A nanobody against the cellulose/chitin binding protein BQ2027_MB2009

The starting design was a 126-residue nanobody lying across the strands and nearby loops of the cellulose/chitin binding protein BQ2027_MB2009 from Mycobacterium bovis. All structures and outcomes described here were predicted by computation, and none was measured.

Target sequence: ATARATLSVTSTWQTGFIARFTITNSSTAPLTDWKLEFDLPAGESVLHTWNSTVARSGTHYVLSPANWNRIIAPGGSATGGLRGGLTGSYSPPSSCLLNGQYPCT

Starting nanobody: EVQLVESGGGLVQPGGSLRLSCAASGRTSSIILMAWYRQAPGKGRELVAGIFSDGRLAYADSVKGRFTISRDNAKNTLYLQMNSLRPEDTAVYYCAALVYGYGSRSRYSGGDADYWGQGTLVTVSS

Backbone model:
Amino acid sequence: ATARATLSVTSTWQTGFIARFTITNSSTAPLTDWKLEFDLPAGESVLHTWNSTVARSGTHYVLSPANWNRIIAPGGSATGGLRGGLTGSYSPPSSCLLNGQYPCT
Amino acid sequence: EVQLVESGGGLVQPGGSLRLSCAASGRTSSIILMAWYRQAPGKGRELVAGIFSDGRLAYADSVKGRFTISRDNAKNTLYLQMNSLRPEDTAVYYCAALVYGYGSRSRYSGGDADYWGQGTLVTVSS
């Protein structure tokens, strides 16, 4: 794949967590209007995002670009993150896909 | 661009206190989170405490009740008051920031934050 995303939890505490994403365009064409989607288990939620906006449907979340990172030049990347709510034990996000096509790594 | 400079580390006996400071400069209006991380010898970096731009706080379970994070907005300075210190608190403490903006990247490459300070050593020993 010529586009890749990572979504990694960097910190957890009793009531929350921080995760970061990086979207990398390794292709020769601009990557526009990227979307990063994933599921969170029960007891986890997205409370705040930065460098993206978020839409929720049940346990499924879709991150969409901010105005300034909507277009990722060839060889470029966009980074951002989220603050999650947590009740109980932390489990990582699942079913993570970039643009409905590329599994997160 | 954000620069972060830590100070206040040192040697202290168990049960003692220290106050760490982190001065932020540059594009500080873009900061979403200012936080303290620490790295003990042979261990990875871990979050100690953080304060989000909306005022919400995060504390690692191991420090809750003993450490207090605060911020002086006029000075763009983050503080960590560390009380009841234990030998297991011995670590290099790093100030970190997450920011808005295109392709923000950590200058010191840590993965968990966009910008990192140089670190300040805290040693808790008899």

Residues are numbered sequentially along each chain, not by an antibody scheme. The nanobody's L47, F52 and A58 gathered around target W13, while its I32, L98 and Y100 lay against target W50. Salt bridges joined D54 in CDR2 to target R83 and D114 in CDR3 to target R20. Each candidate was made from the best design so far, called the baseline, and compared with it. Mutations always refer to the nanobody.

The first candidate combined Y100I and D112A in CDR3, where Y100 rested on target W50 and W68, and D112 on target T10. With these mutations, engagement was predicted to be enhanced, and the candidate became the baseline. I100 kept the W68 contact, A112 only grazed the target, and framework K64 gained a hydrogen bond to target Q14. Neither larger side chain seemed necessary, but the gain could not be assigned to one mutation.

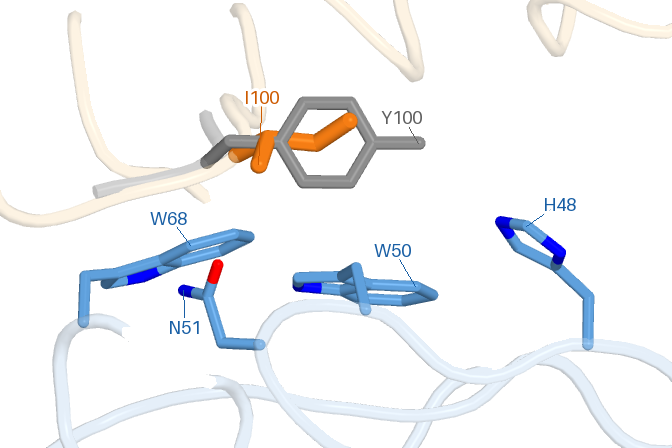
Y100I beside target H48, W50, N51 and W68, with the old side chain gray, the new one orange and target residues blue. These views use one predicted model apiece and draw its polar contacts as dashes; the discussion ignores those that don't recur across predictions.

R105P replaced a CDR3 arginine that had no lasting contact with the target. The variant was predicted to bind less strongly and was set aside. Proline found no partner either, and contacts elsewhere were rearranged, with I100 moving from target W68 to W50. Its rigid backbone may have altered the loop's shape.

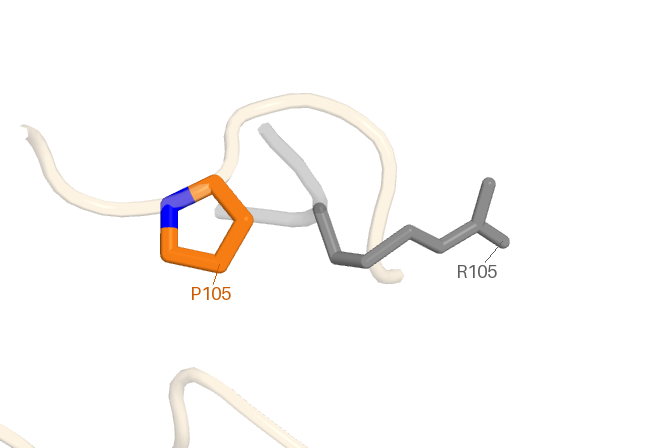
The site of R105P, with no target residue near enough to be drawn.

G101D and Y102P changed neighbors in CDR3. The G101 backbone hydrogen-bonded to target N51, and Y102 lay against target W68. Predicted affinity decreased sharply, and the baseline stood. The nanobody could not be placed reliably, so contacts offered no explanation, although losing a glycine and adding a proline would both restrict the loop.

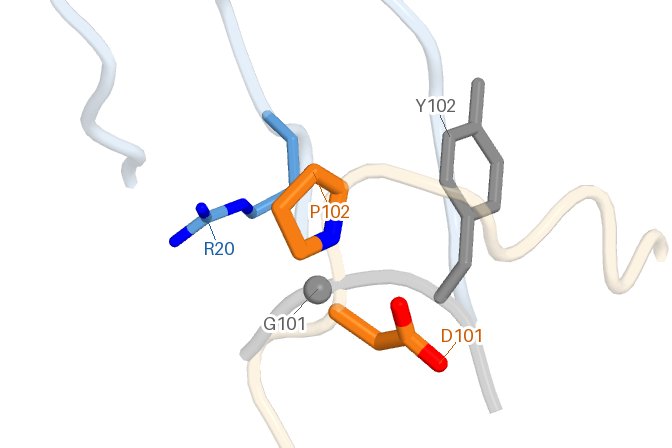
G101D and Y102P near target R20, with the baseline superimposed on the candidate.

The next candidate paired Y102P, at the contact with target W68, with G111S, where the CDR3 backbone hydrogen-bonded to target R20. Modelled binding came out stronger than for the baseline, and both mutations were carried forward. Both contacts survived, and I100 added one with target W50. Proline was thus acceptable at 102, which cast suspicion on G101D in the previous pair.

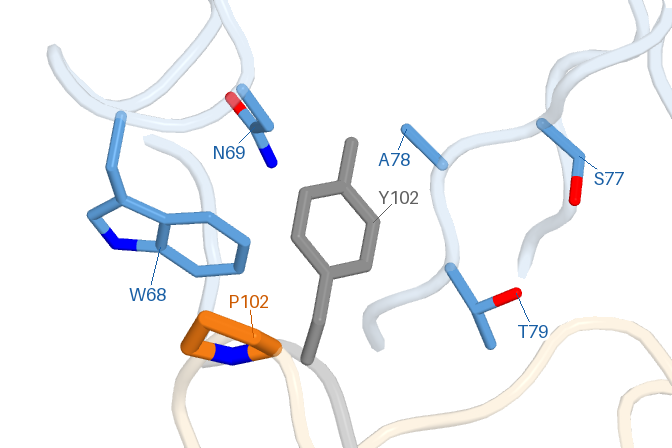
Y102P with target W68, N69, S77, A78 and T79.

F52W and A58P altered CDR2, where F52 touched target W13, I18 and R83, and A58 also met W13. Affinity was expected to fall steeply, and neither mutation was kept. No dependable binding arrangement emerged. The larger ring may have crowded this patch, or proline may have disrupted the nanobody's strand.

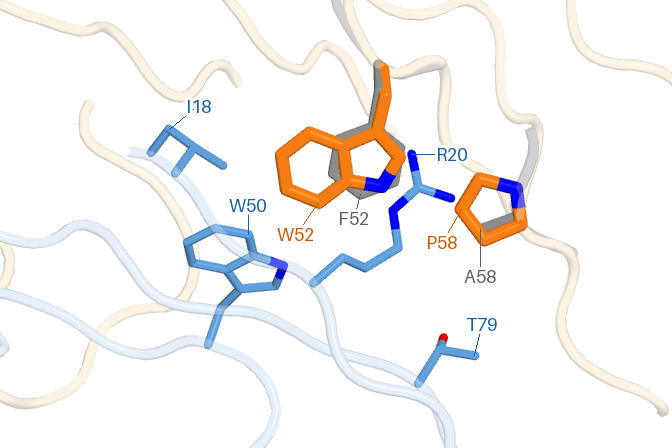
F52W and A58P near target I18, R20, W50 and T79, with the baseline superimposed.

R56D reversed the charge of a CDR2 arginine that lay against the similarly positive target R83. Engagement was predicted to be preserved at about the same level, so the baseline stayed. D56 formed a salt bridge with R83, but the lost arginine packing and the cost of stripping water from the charges may have offset it.

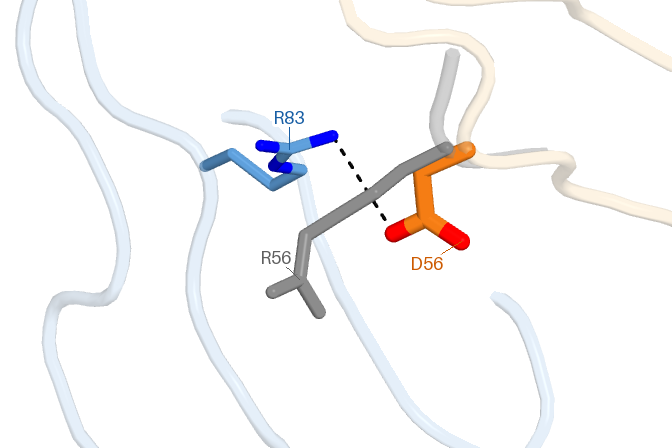
R56D beside target R83.

R56W put an aromatic ring in place of the same arginine next to target R83. This variant was expected to bind far less strongly and was dropped. W56 reached the target's W13, L47 and R83, and CDR3 gained contacts with target S77, A78 and T79. The added contacts did not account for the decline.

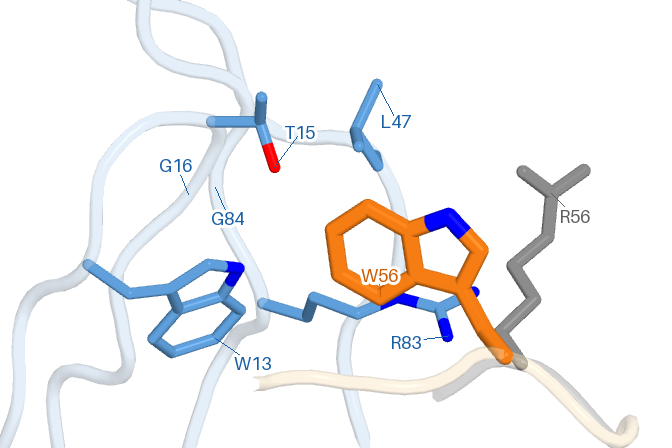
R56W among target W13, T15, G16, L47, R83 and G84.

G101P replaced the glycine whose backbone bonded to target N51. Computed affinity decreased greatly, and glycine was retained. The complex had no well-defined geometry. Proline lacks a backbone NH and cannot adopt many of glycine's conformations, and either limitation could have mattered here.

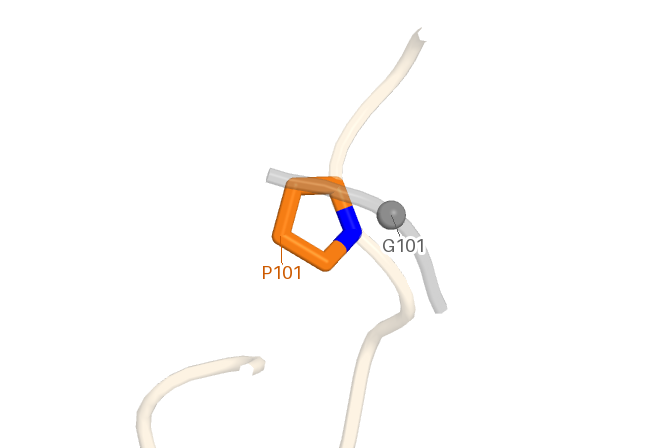
The site of G101P, with the baseline superimposed on the candidate.

S111Y and A112S came next. The S111 backbone bonded to target R20, while A112 only brushed target T10, S11 and R20. Predicted binding came out much weaker than for the baseline, which remained in place. Those contacts persisted, and the nanobody's S104 gained a hydrogen bond to R20, leaving the loss unexplained. Tyrosine's bulk was one possible cause.

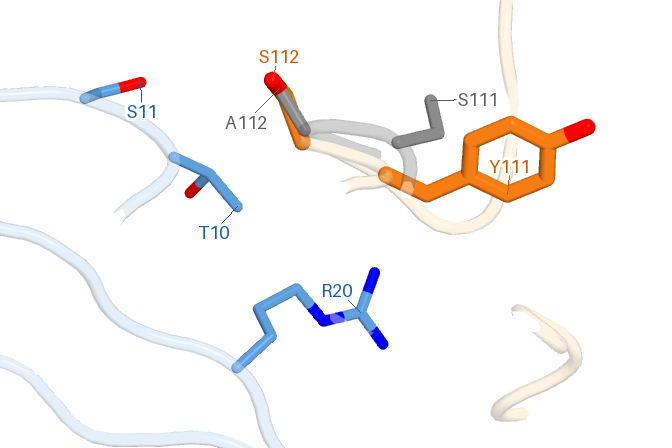
S111Y and A112S beside target T10, S11 and R20.

I32W enlarged the CDR1 residue on target W50, and S104L replaced a CDR3 serine that skimmed target R20, N51 and T79. Affinity was expected to drop markedly, and the pair was discarded. W32 met target I18, W50 and G81, but the nanobody shifted, parting F52 from target W13 and breaking the bridge from D54 to target R83. Making room for tryptophan may have displaced these contacts, though S104L could have contributed.

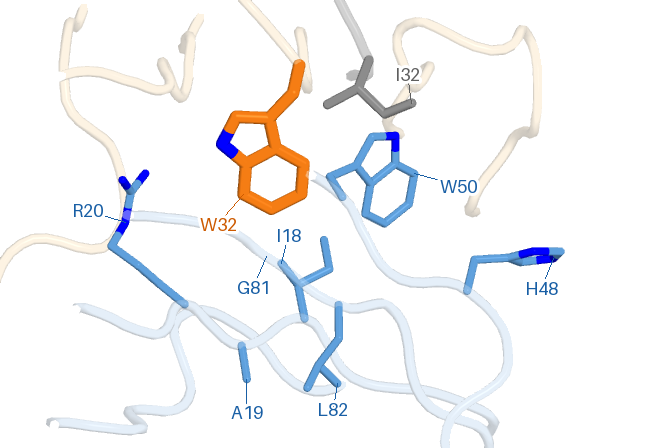
I32W amid target residues including I18, R20, H48, W50 and G81.

I32Y, again at the contact with target W50, was combined with D114E at the salt bridge to target R20. Engagement was predicted to be severely impaired, and the baseline was unchanged. No trustworthy placement was found. Glutamate keeps the charge but adds a methylene, which might have spoiled the bridge, although this pair alone could not separate the two effects.

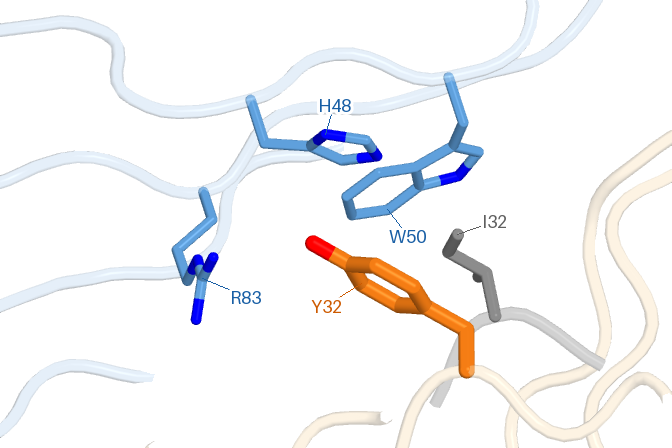
I32Y with target H48, W50 and R83.

R56A and P102F changed the residues facing target R83 and W68, respectively. The variant was predicted to bind about as strongly as the baseline and was not adopted. A56 scarcely reached R83, while F102 maintained the contact with W68. That tryptophan appeared to accept either a proline ring or an aromatic one.

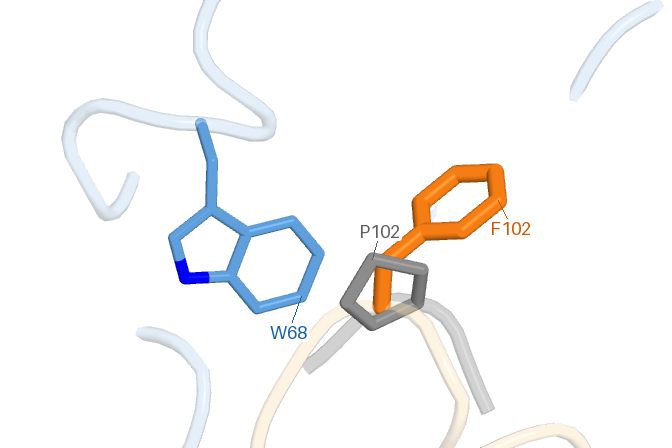
P102F beside target W68.

A58F and D114W introduced large rings in place of the alanine on target W13 and the aspartate paired with target R20. Predicted affinity decreased steeply, and neither was retained. The nanobody's position became uncertain. Tryptophan could not supply the salt bridge, and phenylalanine may not have fitted the alanine's space.

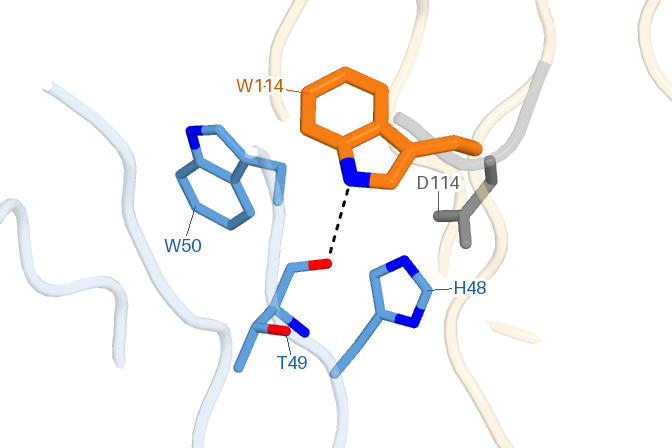
D114W near target H48, T49 and W50, with the baseline superimposed.

R105T and A112E altered two lightly engaged CDR3 residues, the first near target T79 and the second near target T10, S11 and R20. Computed binding came out about equal, and the baseline held. The T105 backbone bonded to R20 and E112 settled against T10, but F52 lost contact with target W13. The gains and the loss may have cancelled.

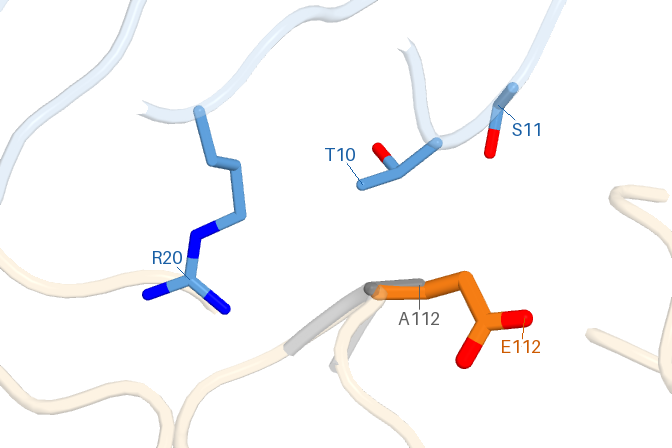
A112E with target T10, S11 and R20.

I32Y was then paired with P102Y, changing the residues on target W50 and W68. Affinity was expected to increase slightly, and this candidate became the baseline. Y32 kept the W50 contact, lay against target H48 and hydrogen-bonded to both H48 and target R83, while Y102 stayed on W68. The new bonds made Y32 a plausible contributor, though its effect was not isolated. Its acceptance here also pointed to D114E as the likelier liability in the earlier pairing.

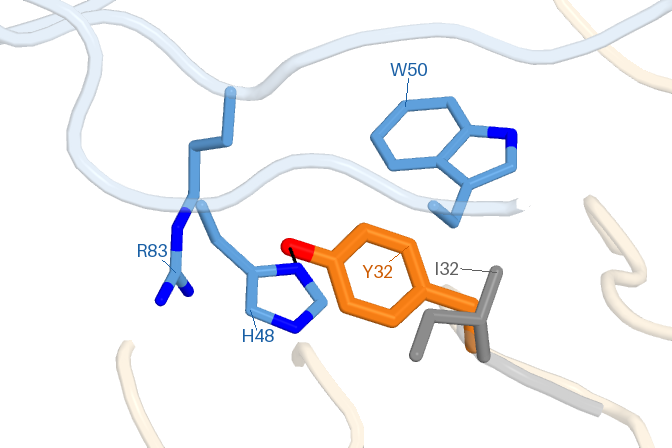
I32Y beside target H48, W50 and R83.

S111G restored glycine where the backbone bonded to target R20. With glycine back, engagement was predicted to be impaired, so serine stayed. The bond remained, but the nanobody's L47 lost contact with target S11, even as contacts formed with target Q14 and T79. Serine may have steadied the loop better than glycine while avoiding the bulk of tyrosine.

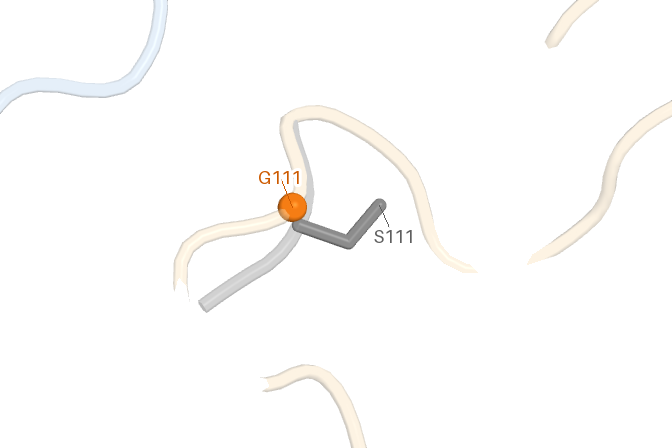
The site of S111G, with no target residue near enough to be drawn.

R105P was applied to the current baseline, in which the R105 backbone hydrogen-bonded to target T79. The variant was expected to bind far less strongly and was rejected. It gave no reliable docking geometry. Since threonine had been tolerated here alongside A112E, proline's backbone constraint seemed a likelier cause than the loss of arginine.

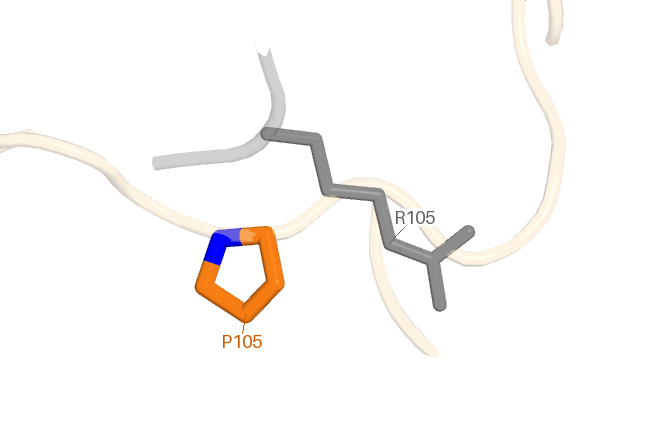
A close view of R105P in CDR3.

G101D and Y108G replaced the glycine bonded to target N51 and a CDR3 tyrosine that just reached target T22. Modelled affinity decreased, and the baseline was kept. D101 made only glancing contact with N51, as did G108 with target W68. The nanobody moved, gaining hydrogen bonds to target Q14 but losing the contacts of L98 and S111 with target R20. This was consistent with a need for glycine at 101, although Y108G may have shared responsibility.

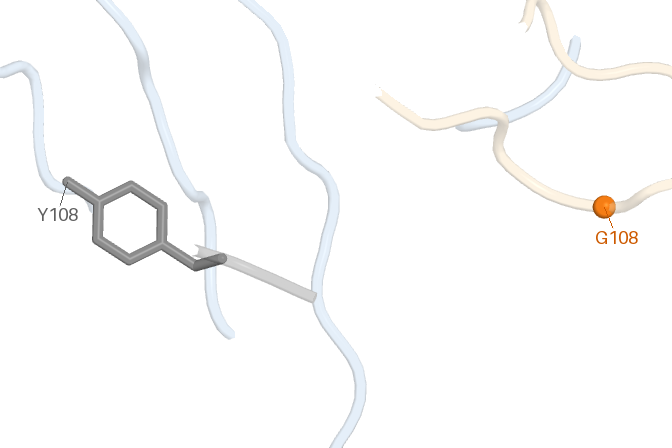
The site of Y108G, with the baseline superimposed on the candidate.

R56D was also revisited, with R56 still close to the positive charge of target R83. Predicted binding came out slightly stronger than for the baseline, and the mutation was kept. D56 joined D54 in forming salt bridges with R83. Exchanging repulsion for attraction probably helped, but the earlier neutral result suggested a small benefit that depended on the surrounding design.

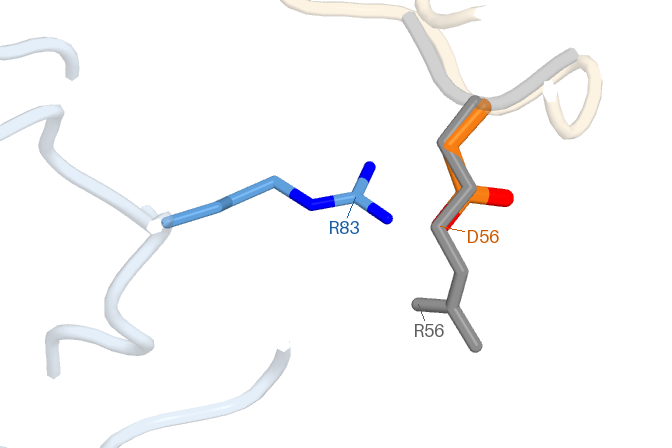
R56D next to target R83.

This candidate was the best overall. It differed from the start by I32Y, R56D, Y100I, G111S and D112A, and was predicted to bind far better, with a confidently modelled interface.

Final nanobody: EVQLVESGGGLVQPGGSLRLSCAASGRTSSIYLMAWYRQAPGKGRELVAGIFSDGDLAYADSVKGRFTISRDNAKNTLYLQMNSLRPEDTAVYYCAALVIGYGSRSRYSGSAADYWGQGTLVTVSS

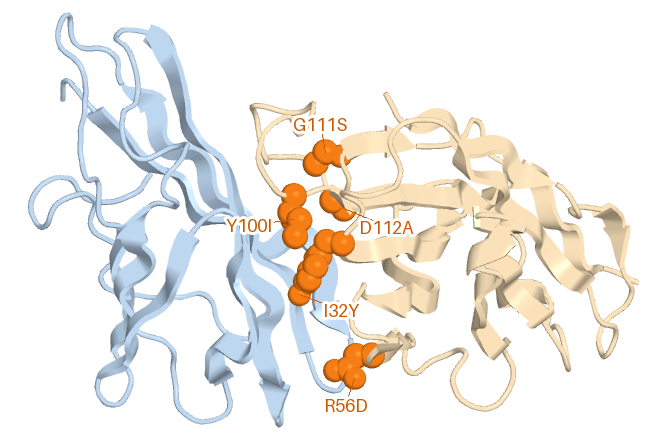
The final complex, with the target pale blue, the nanobody pale orange and side chains that differ from the start as orange spheres.

The predictions favored a binder that covered the target's exposed tryptophans with suitably sized nonpolar surfaces. Its L47, F52 and small A58 met target W13, its Y32, L98 and I100 met target W50, and a tyrosine, phenylalanine or proline at 102 met target W68. They also favored aspartates opposite the target's arginines, with D114 facing R20, and D54 and, more marginally, D56 facing R83. Hydrogen bonds completed the fit, linking Y32 to target H48 and R83, Y37 to target S11, S109 to target F21 and T22, and the backbones of G101 and S111 to target N51 and R20, respectively.

The clearest changes to avoid in the binder, on these predictions, were proline at 101 or 105, tryptophan at 56 and glycine in place of serine at 111. Paired mutations also argued, less directly, against aspartate at 101, replacing D114 or A58, tryptophan at 32 or 52, and tyrosine at 111. Added bulk and extra contacts did not reliably improve predicted binding, and the favored designs kept both the packing on the target's tryptophans and the salt bridges to its arginines.